# Editing an antibody against a helix-turn-helix protein

The surface this antibody covers is made of helices and a connecting loop, with oily side chains set among acidic and basic ones. It belongs to a helix-turn-helix conjugative transposon-like domain-containing protein from Paenibacillus sonchi.

Target sequence: METKNDTAAITDREFVELLHAAKQQQPEAILKIIGLFQEDIEAVSQRIRIPREDAVSHIVTELLKTHHE

Starting antibody Fv: VH: QVQLVQSGAEVKKPGASVKVSCKASGYTFTSQNMHWVRQAPGQGLEWMGETDGDGSETTYNEKFKGKATMTRDTSTSTAYMELSSLRSEDTAVYYCTILVRSPFALGYWGQGTLVTVSS VL: DIVMTQTPLSLSVTPGQPASISCRSSQSVLLTRLITLLEWYLQKPGQSPKLLIYKVSNRFSGVPDRFSGSGSGTDFTLKISRVEAEDVGVYYCFQNNQPPLTFGQGTKLEIK

Predicted complex (target, then binder):
Amino acid sequence: METKNDTAAITDREFVELLHAAKQQQPEAILKIIGLFQEDIEAVSQRIRIPREDAVSHIVTELLKTHHE
Amino acid sequence: QVQLVQSGAEVKKPGASVKVSCKASGYTFTSQNMHWVRQAPGQGLEWMGETDGDGSETTYNEKFKGKATMTRDTSTSTAYMELSSLRSEDTAVYYCTILVRSPFALGYWGQGTLVTVSS
Amino acid sequence: DIVMTQTPLSLSVTPGQPASISCRSSQSVLLTRLITLLEWYLQKPGQSPKLLIYKVSNRFSGVPDRFSGSGSGTDFTLKISRVEAEDVGVYYCFQNNQPPLTFGQGTKLEIK
């Protein structure tokens, strides 16, 4: 598998594929999104007081909009 | 179908208290946050506070701390807001409304409860 | 507290013409680098408020596509491309970003 150190580990295409896998509830993709966006996920889940899983879903949805999917 | 049905209009004297109910149906009551919003006659909307779906945490607008108390009964799927020490400026329509997880907004509203405070 | 300022406070529009309502916040309403919880509501006479737009630009279910939202930072806009008689009422912007959650003052839309 690839290495994920500094900005060299993932292409835009690979990132979009990760987002789609997370939207399809694939556990490895979800865990990776959580690792990359933990502060954003915590901000959403604390403000709206929802489970982290629902916050992840909304973060993935917004990221897909910015990557034109 | 999500529905919020509020208790009927109330007429109160200054110094009294009132408890407005909001009966929820059509969704899992503990899964959505309940908010309360007021609207004085001829005026705009004002947020009063919110309670978590399971009732574990309530955040009040500082303006209403000590005036409003928000509670819930999960066994009857009913939220309550009590207003104490009523004054004429508490005359308003009071709405309950649900923050829905998608779209993260106040998607469903009760019909409103008019509380009139007059001497 | 975040103050939401709407302009204009009253708007009179000929049917079929566009309308634009501005909402300015006293500070940023960015919840995260990805999400801004800025919403628009319509309250028709004698009715409860109804959600139109959430997260700046997303139409809620059943809202006609003549309604659109835009903006970022502190400046937000609701546009109606062709005003219809059923659009009369008071429009409110709302920040759902940090307590106390706050509405704008409202913009009354009337048919000229």

Binder residues are marked HC (heavy chain) or LC (light chain) and numbered sequentially along each chain. Unmarked residues belong to the target. Each candidate is built on, and compared with, the working design, meaning the best so far. All structures and outcomes here are computed predictions, not measurements.

## Candidate 1

What happens with HC threonine 58 to aspartate, LC leucine 34 to asparagine and LC isoleucine 35 to asparagine?

Result: It ranks worse, with no reliable pose. In CDR-L1, LC Leu34 lay against Phe37 and Leu63, and LC Ile35 against Glu62. Small polar replacements may cover that surface poorly. HC Thr58 had no lasting contact.

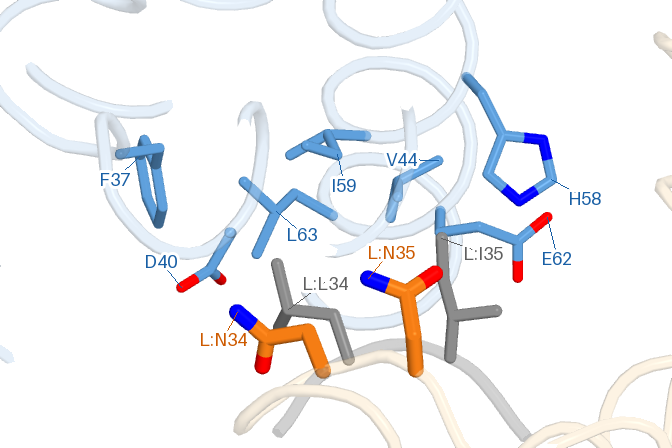
LC leucine 34 and isoleucine 35 to asparagine near Phe37, Glu62 and Leu63, with old side chains gray, new ones orange and target residues blue. Throughout, dashed lines are the polar contacts of just the one model drawn; the discussion ignores those that don't recur across predictions.

## Candidate 2

How about HC threonine 58 to leucine, HC serine 102 to alanine and LC leucine 31 to arginine?

Result: Computed binding is about unchanged, so the working design stays. LC Arg31 keeps the leucine's packing on Val44 and Arg47 and adds a hydrogen bond to Ala43's backbone. HC Ala102 bonds to His58 through its backbone, while HC Leu58 stays clear. Losing HC Asn33's bond to Ile48 may help offset these additions.

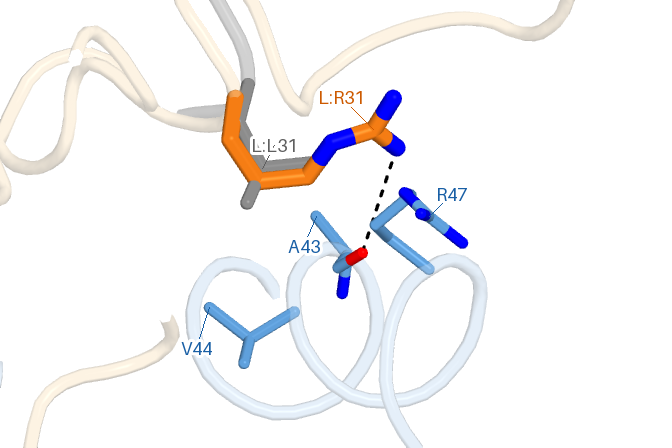
LC leucine 31 to arginine beside Ala43, Val44 and Arg47.

## Candidate 3

What comes of HC serine 102 to aspartate, HC phenylalanine 104 to histidine and LC asparagine 58 to phenylalanine?

Result: A predicted loss, and the placement is uncertain. HC Phe104 in CDR-H3 covered Val44, Ile48, Ile50 and His58, a largely oily patch that may suit polar histidine less. LC Asn58's hydrogen bond to Lys65 is also one a phenylalanine side chain cannot make.

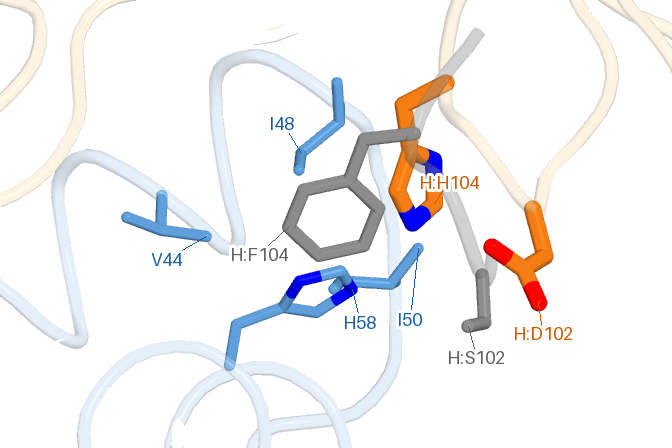
HC phenylalanine 104 to histidine and serine 102 to aspartate near Val44, Ile48, Ile50 and His58.

## Candidate 4

What about HC leucine 99 to valine, LC leucine 37 to isoleucine and LC asparagine 97 to aspartate?

Result: It is expected to be a weaker binder, and no dependable complex emerges. Both leucines rested on Ile48. Their replacements are still hydrophobic but branch closer to the backbone, so shape may matter here.

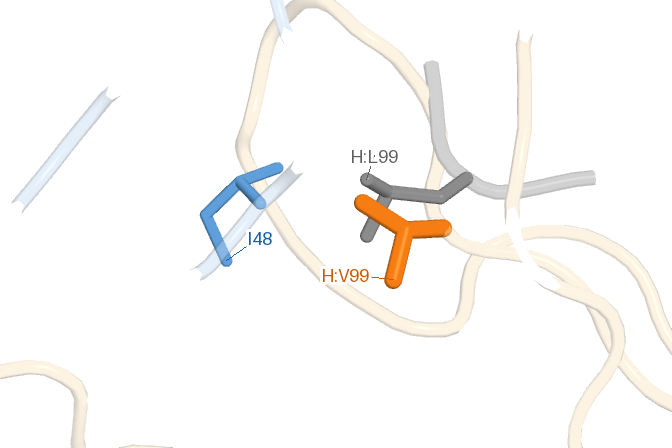
HC leucine 99 to valine beside Ile48.

## Candidate 5

How do HC asparagine 33 to tryptophan, HC glutamate 57 to histidine and LC glutamine 98 to tryptophan fare?

Result: The set is predicted to be harmful, leaving the pose unresolved. HC Asn33 bonded to Ile48's backbone, HC Glu57 met Arg49, and LC Gln98 grazed Arg47. Bulky rings could crowd this stretch.

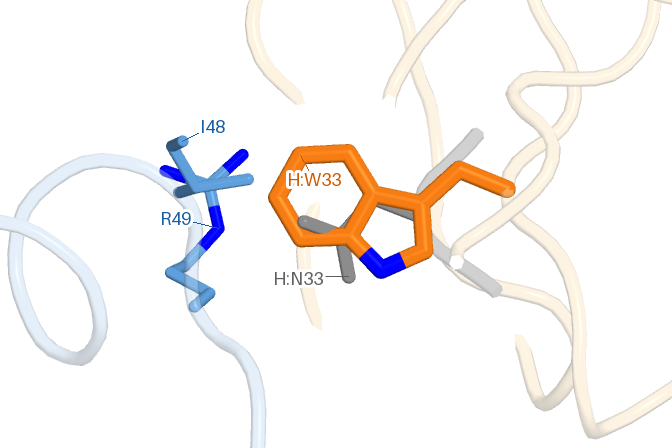
HC asparagine 33 to tryptophan near Ile48 and Arg49.

## Candidate 6

What follows from HC aspartate 52 to serine, HC proline 103 to isoleucine and LC asparagine 97 to alanine?

Result: Computed binding goes up, and this becomes the working design. HC Ser52 in CDR-H2 still touches Arg49 but gives up the aspartate's salt bridge. HC Ile103 now brushes His58, LC Ala97 remains marginal, and LC Pro99 settles against Arg47. These contacts do not clearly explain the gain.

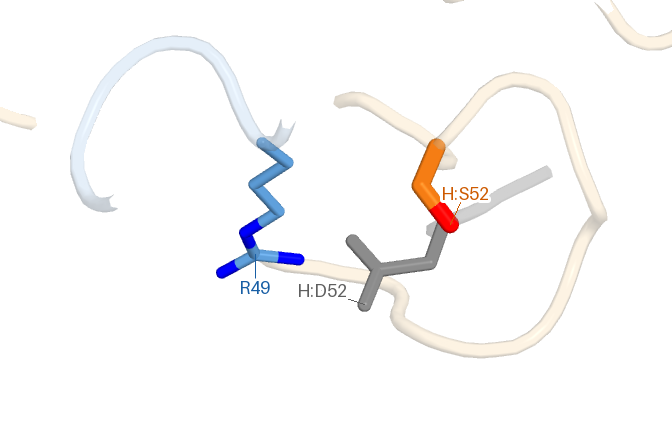
HC aspartate 52 to serine beside Arg49.

## Candidate 7

What do HC arginine 101 to serine and LC proline 99 to tyrosine do?

Result: The pair ranks better and is carried forward. LC Tyr99 in CDR-L3 packs against Arg47, as proline did, and adds a hydrogen bond. HC Ser101 gives up Ile50 packing and the Asp54 salt bridge, bonding instead to His58 through its backbone. The firmer hold on Arg47 may outweigh those losses.

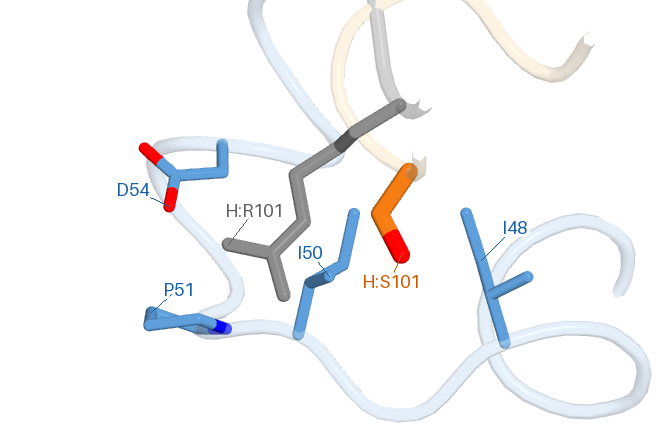
HC arginine 101 to serine near Ile50, Pro51 and Asp54.

## Candidate 8

What if we take HC leucine 99 to threonine, LC isoleucine 35 to valine and LC leucine 37 to lysine?

Result: A large predicted loss, without a trustworthy pose. Shorter side chains replace those that met Ile48 (HC Leu99) and His58 (LC Ile35). LC Lys37 could also put an unwelcome positive charge near Arg47.

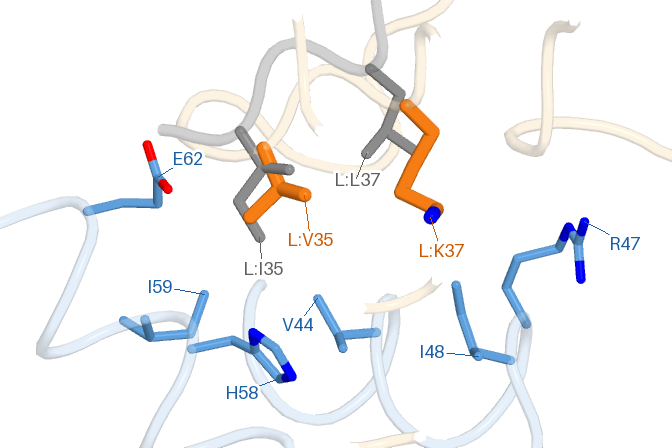
LC isoleucine 35 to valine and leucine 37 to lysine near Arg47, Ile48 and His58.

## Candidate 9

How does the design respond to HC serine 101 to asparagine and HC serine 102 to asparagine?

Result: Computed binding goes down. HC Asn101 trades the backbone bond to His58 for packing on Ile50, and HC Asn102 only skims His58, as before. Neighbouring contacts shift both ways, leaving the cause unclear.

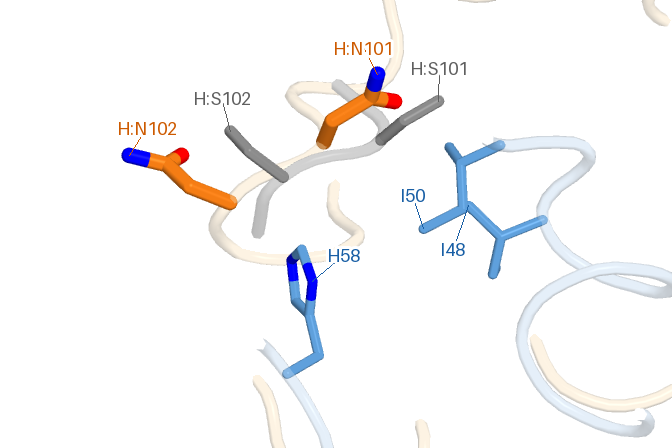
HC serines 101 and 102 to asparagine near Ile48, Ile50 and His58.

## Candidate 10

What happens with HC serine 102 to aspartate, LC arginine 33 to tryptophan and LC leucine 34 to glycine?

Result: It ranks far worse. LC Trp33 reaches Leu63 and Thr66 but forfeits the salt bridge to Asp40. LC Gly34 has no side chain to cover Phe37, Ile59 and Leu63. With HC Asp102 still peripheral, these CDR-L1 losses are the likely cause.

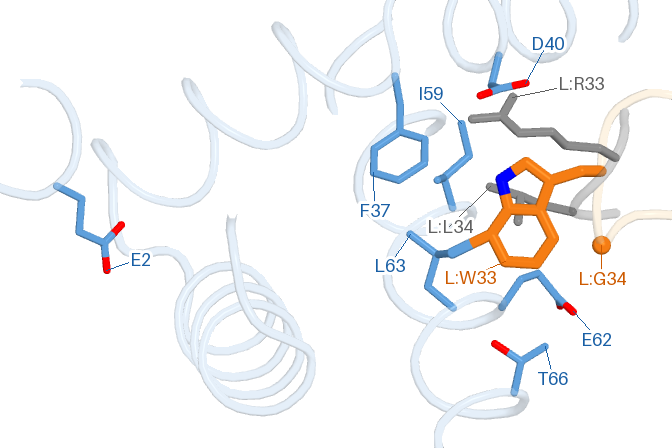
LC arginine 33 to tryptophan and leucine 34 to glycine near Phe37, Asp40, Leu63 and Thr66.

## Candidate 11

What about HC asparagine 33 to aspartate, HC serine 56 to aspartate and LC isoleucine 35 to leucine?

Result: It is expected to be a much weaker binder. HC Asp33 loses the hydrogen bond to Arg47's backbone, plausibly because aspartate lacks asparagine's donor group. HC Asp56 does not engage nearby Arg49, and LC Leu35 packs against Glu62 instead of His58.

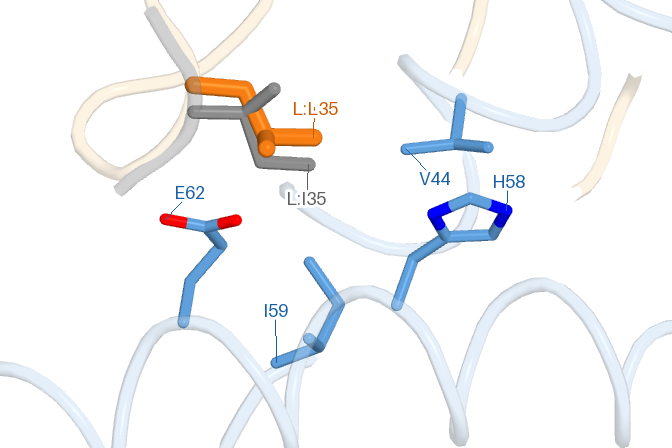
LC isoleucine 35 to leucine near His58 and Glu62.

## Candidate 12

What comes of HC glutamate 50 to leucine, HC isoleucine 103 to alanine and LC tyrosine 99 to aspartate?

Result: Computed binding drops sharply. LC Asp99 forms a salt bridge with Arg47, but HC Glu50's bridge to that residue and the tyrosine's packing are gone. HC Ala103 loses a faint His58 contact. The new charge pair apparently cannot compensate.

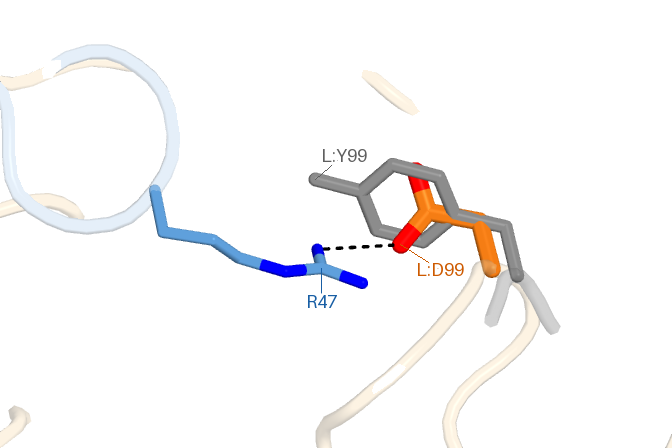
LC tyrosine 99 to aspartate beside Arg47, with the old binder laid onto the new pose.

## Candidate 13

How do HC asparagine 33 to valine, HC serine 101 to asparagine and LC threonine 32 to leucine fare?

Result: The combination is predicted to be very harmful. LC Leu32 spreads from Asp40 onto Ile41, Val44, Ile48 and Ile59, and HC Asn101 adds Ile50 and Asp54. However, the pose shifts: HC Phe104 leaves Ile48 and His58, and HC Val33 lacks the bond to Arg47's backbone. The new packing may displace more useful contacts.

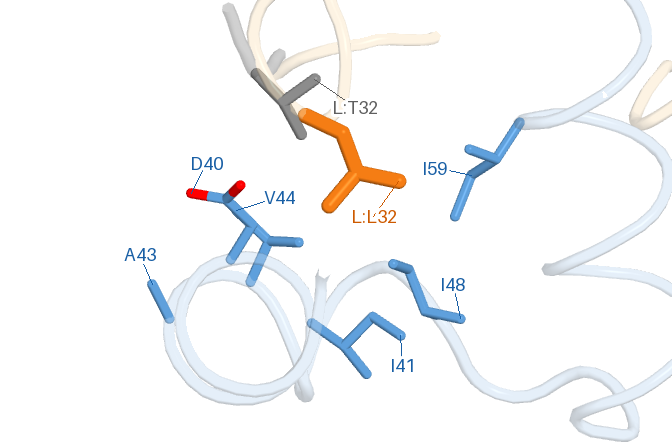
LC threonine 32 to leucine among Asp40, Ile41, Val44, Ile48 and Ile59.

## Candidate 14

What follows from LC leucine 37 to aspartate, LC asparagine 58 to isoleucine and LC tyrosine 99 to isoleucine?

Result: It ranks much worse and cannot be placed reliably. LC Ile99 lacks the hydroxyl and ring that tyrosine offered Arg47. The other positions only grazed Arg47 and Lys65, though a charge at LC 37, near oily Ile48, could also be costly.

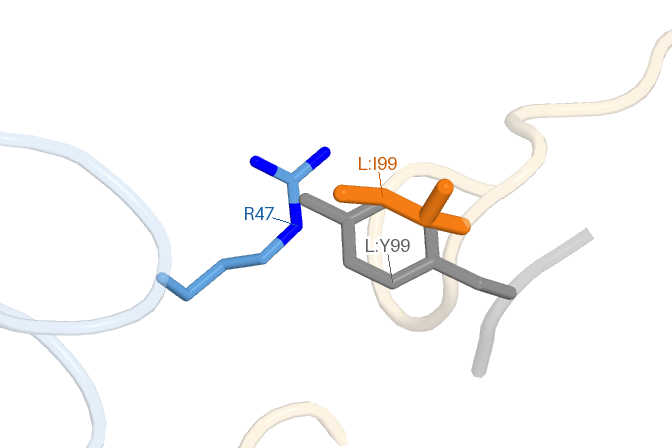
LC tyrosine 99 to isoleucine beside Arg47.

## Candidate 15

What if we take HC serine 56 to alanine, LC threonine 32 to arginine and LC arginine 33 to glycine?

Result: A large predicted loss, with no settled pose. LC Thr32 rested on Asp40 and LC Arg33 formed a salt bridge with it, while HC Ser56 hardly met Arg49. An arginine one position earlier seems to be no substitute.

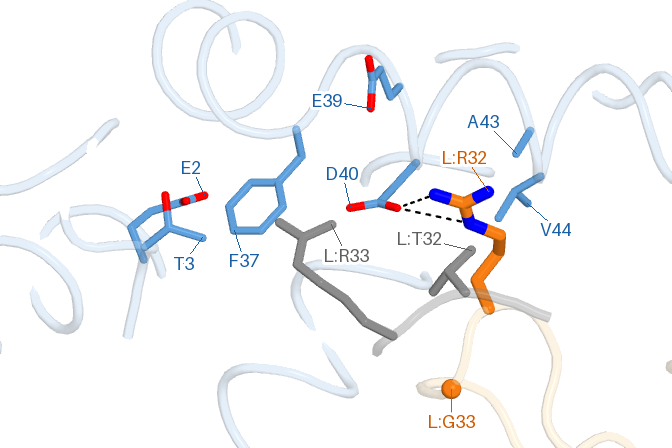
LC threonine 32 to arginine and arginine 33 to glycine near Phe37, Glu39 and Asp40.

## Candidate 16

What do HC glycine 53 to alanine, HC phenylalanine 104 to isoleucine and LC leucine 30 to glutamine do?

Result: A predicted gain, and the new working design. HC Ile104 keeps Ile48 and His58, releases Val44 and Arg47, and picks up Ile50, so this patch seems not to need a ring. HC Glu50's salt bridge moves from Arg47 to Arg49, which HC Thr59 also bonds. The other edits make no steady contact but could act indirectly.

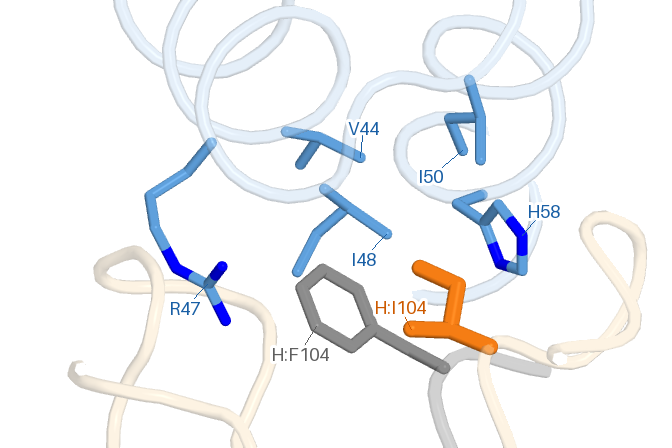
HC phenylalanine 104 to isoleucine among Val44, Arg47, Ile48, Ile50 and His58.

## Candidate 17

How about HC serine 101 to arginine, LC leucine 34 to glutamine and LC glutamine 98 to glycine?

Result: It is expected to be a stronger binder, and the edits are kept. The restored HC Arg101 turns a hydrogen bond with Asp54 into a salt bridge and extends packing to Pro51. LC Gln34 leaves Phe37 but bonds to Asp40, and is long enough to stay on Ile59 and Leu63. Either may contribute, while LC Gly98 remains peripheral.

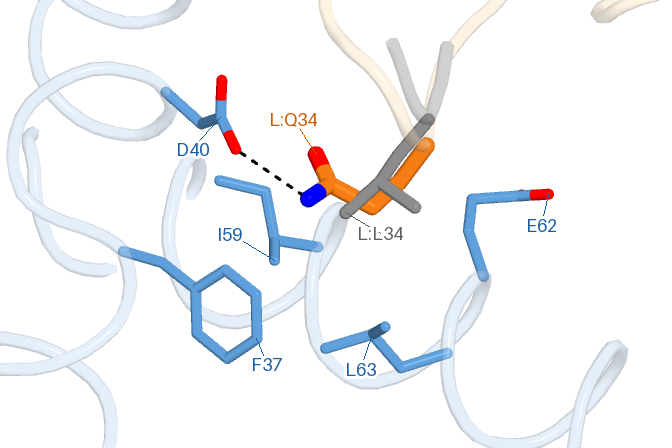
LC leucine 34 to glutamine near Phe37, Asp40, Ile59 and Leu63.

## Candidate 18

What happens with HC serine 52 to threonine, LC glutamine 34 to leucine and LC tyrosine 99 to proline?

Result: It ranks worse. LC Leu34 regains Phe37 but drops the Asp40 hydrogen bond, and LC Pro99 touches Arg47 without tyrosine's hydrogen bonds. HC Thr52 meets Arg49 much as serine did, so the lost bonds are the likelier explanation.

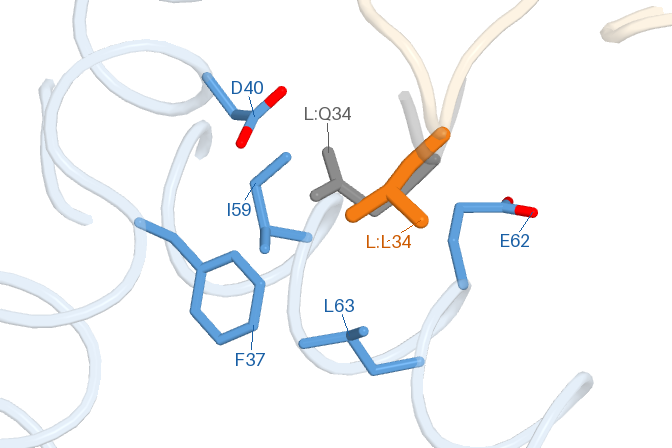
LC glutamine 34 to leucine near Phe37, Asp40, Ile59 and Leu63.

## What this target wants

Candidate 17 is the best overall, ranking far above the start with a confidently predicted interface. It carries HC Ser52, Ala53, Ile103 and Ile104, and LC Gln30, Gln34, Ala97, Gly98 and Tyr99.

Final design: VH: QVQLVQSGAEVKKPGASVKVSCKASGYTFTSQNMHWVRQAPGQGLEWMGETSADGSETTYNEKFKGKATMTRDTSTSTAYMELSSLRSEDTAVYYCTILVRSIIALGYWGQGTLVTVSS VL: DIVMTQTPLSLSVTPGQPASISCRSSQSVQLTRQITLLEWYLQKPGQSPKLLIYKVSNRFSGVPDRFSGSGSGTDFTLKISRVEAEDVGVYYCFQNAGYPLTFGQGTKLEIK

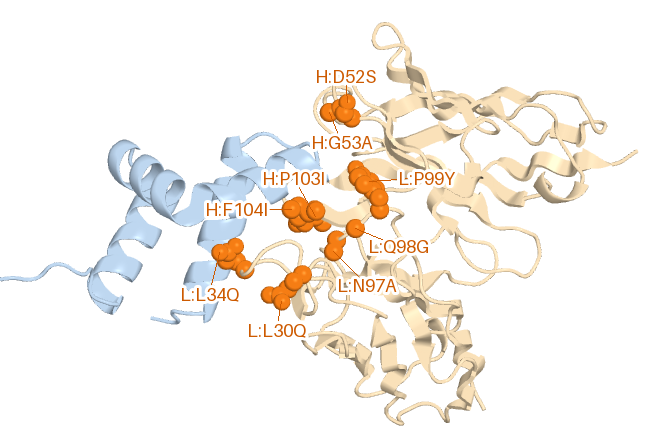
The final complex, with the target pale blue, the binder pale orange and side chains that differ from the start as orange spheres.

Because the edits came in groups, individual preferences are inferences. The predictions favor hydrophobic side chains around Ile48 and Ile50, supplied by HC Leu99, HC Ile104, LC Leu31 and LC Leu37, with LC Ile35 against His58.

Around that centre they favor well-placed polar partners. LC Tyr99 and LC Asn96 hold Arg47, HC Glu57 and HC Thr59 meet Arg49, and HC Asn33 bonds to the neighbouring backbone. Positive side chains face the acids: LC Arg33 at Asp40, LC Lys55 at Glu62 and, in the final setting, HC Arg101 at Asp54. LC 34 appears to suit a side chain long enough to reach Ile59 and Leu63, ideally one that also bonds to Asp40.

The predictions disfavor sets of edits that shorten HC Leu99, put a charge at LC 37, replace HC Asn33 or LC Arg33, or remove LC Tyr99. Extra packing that comes with a shifted pose also fares poorly.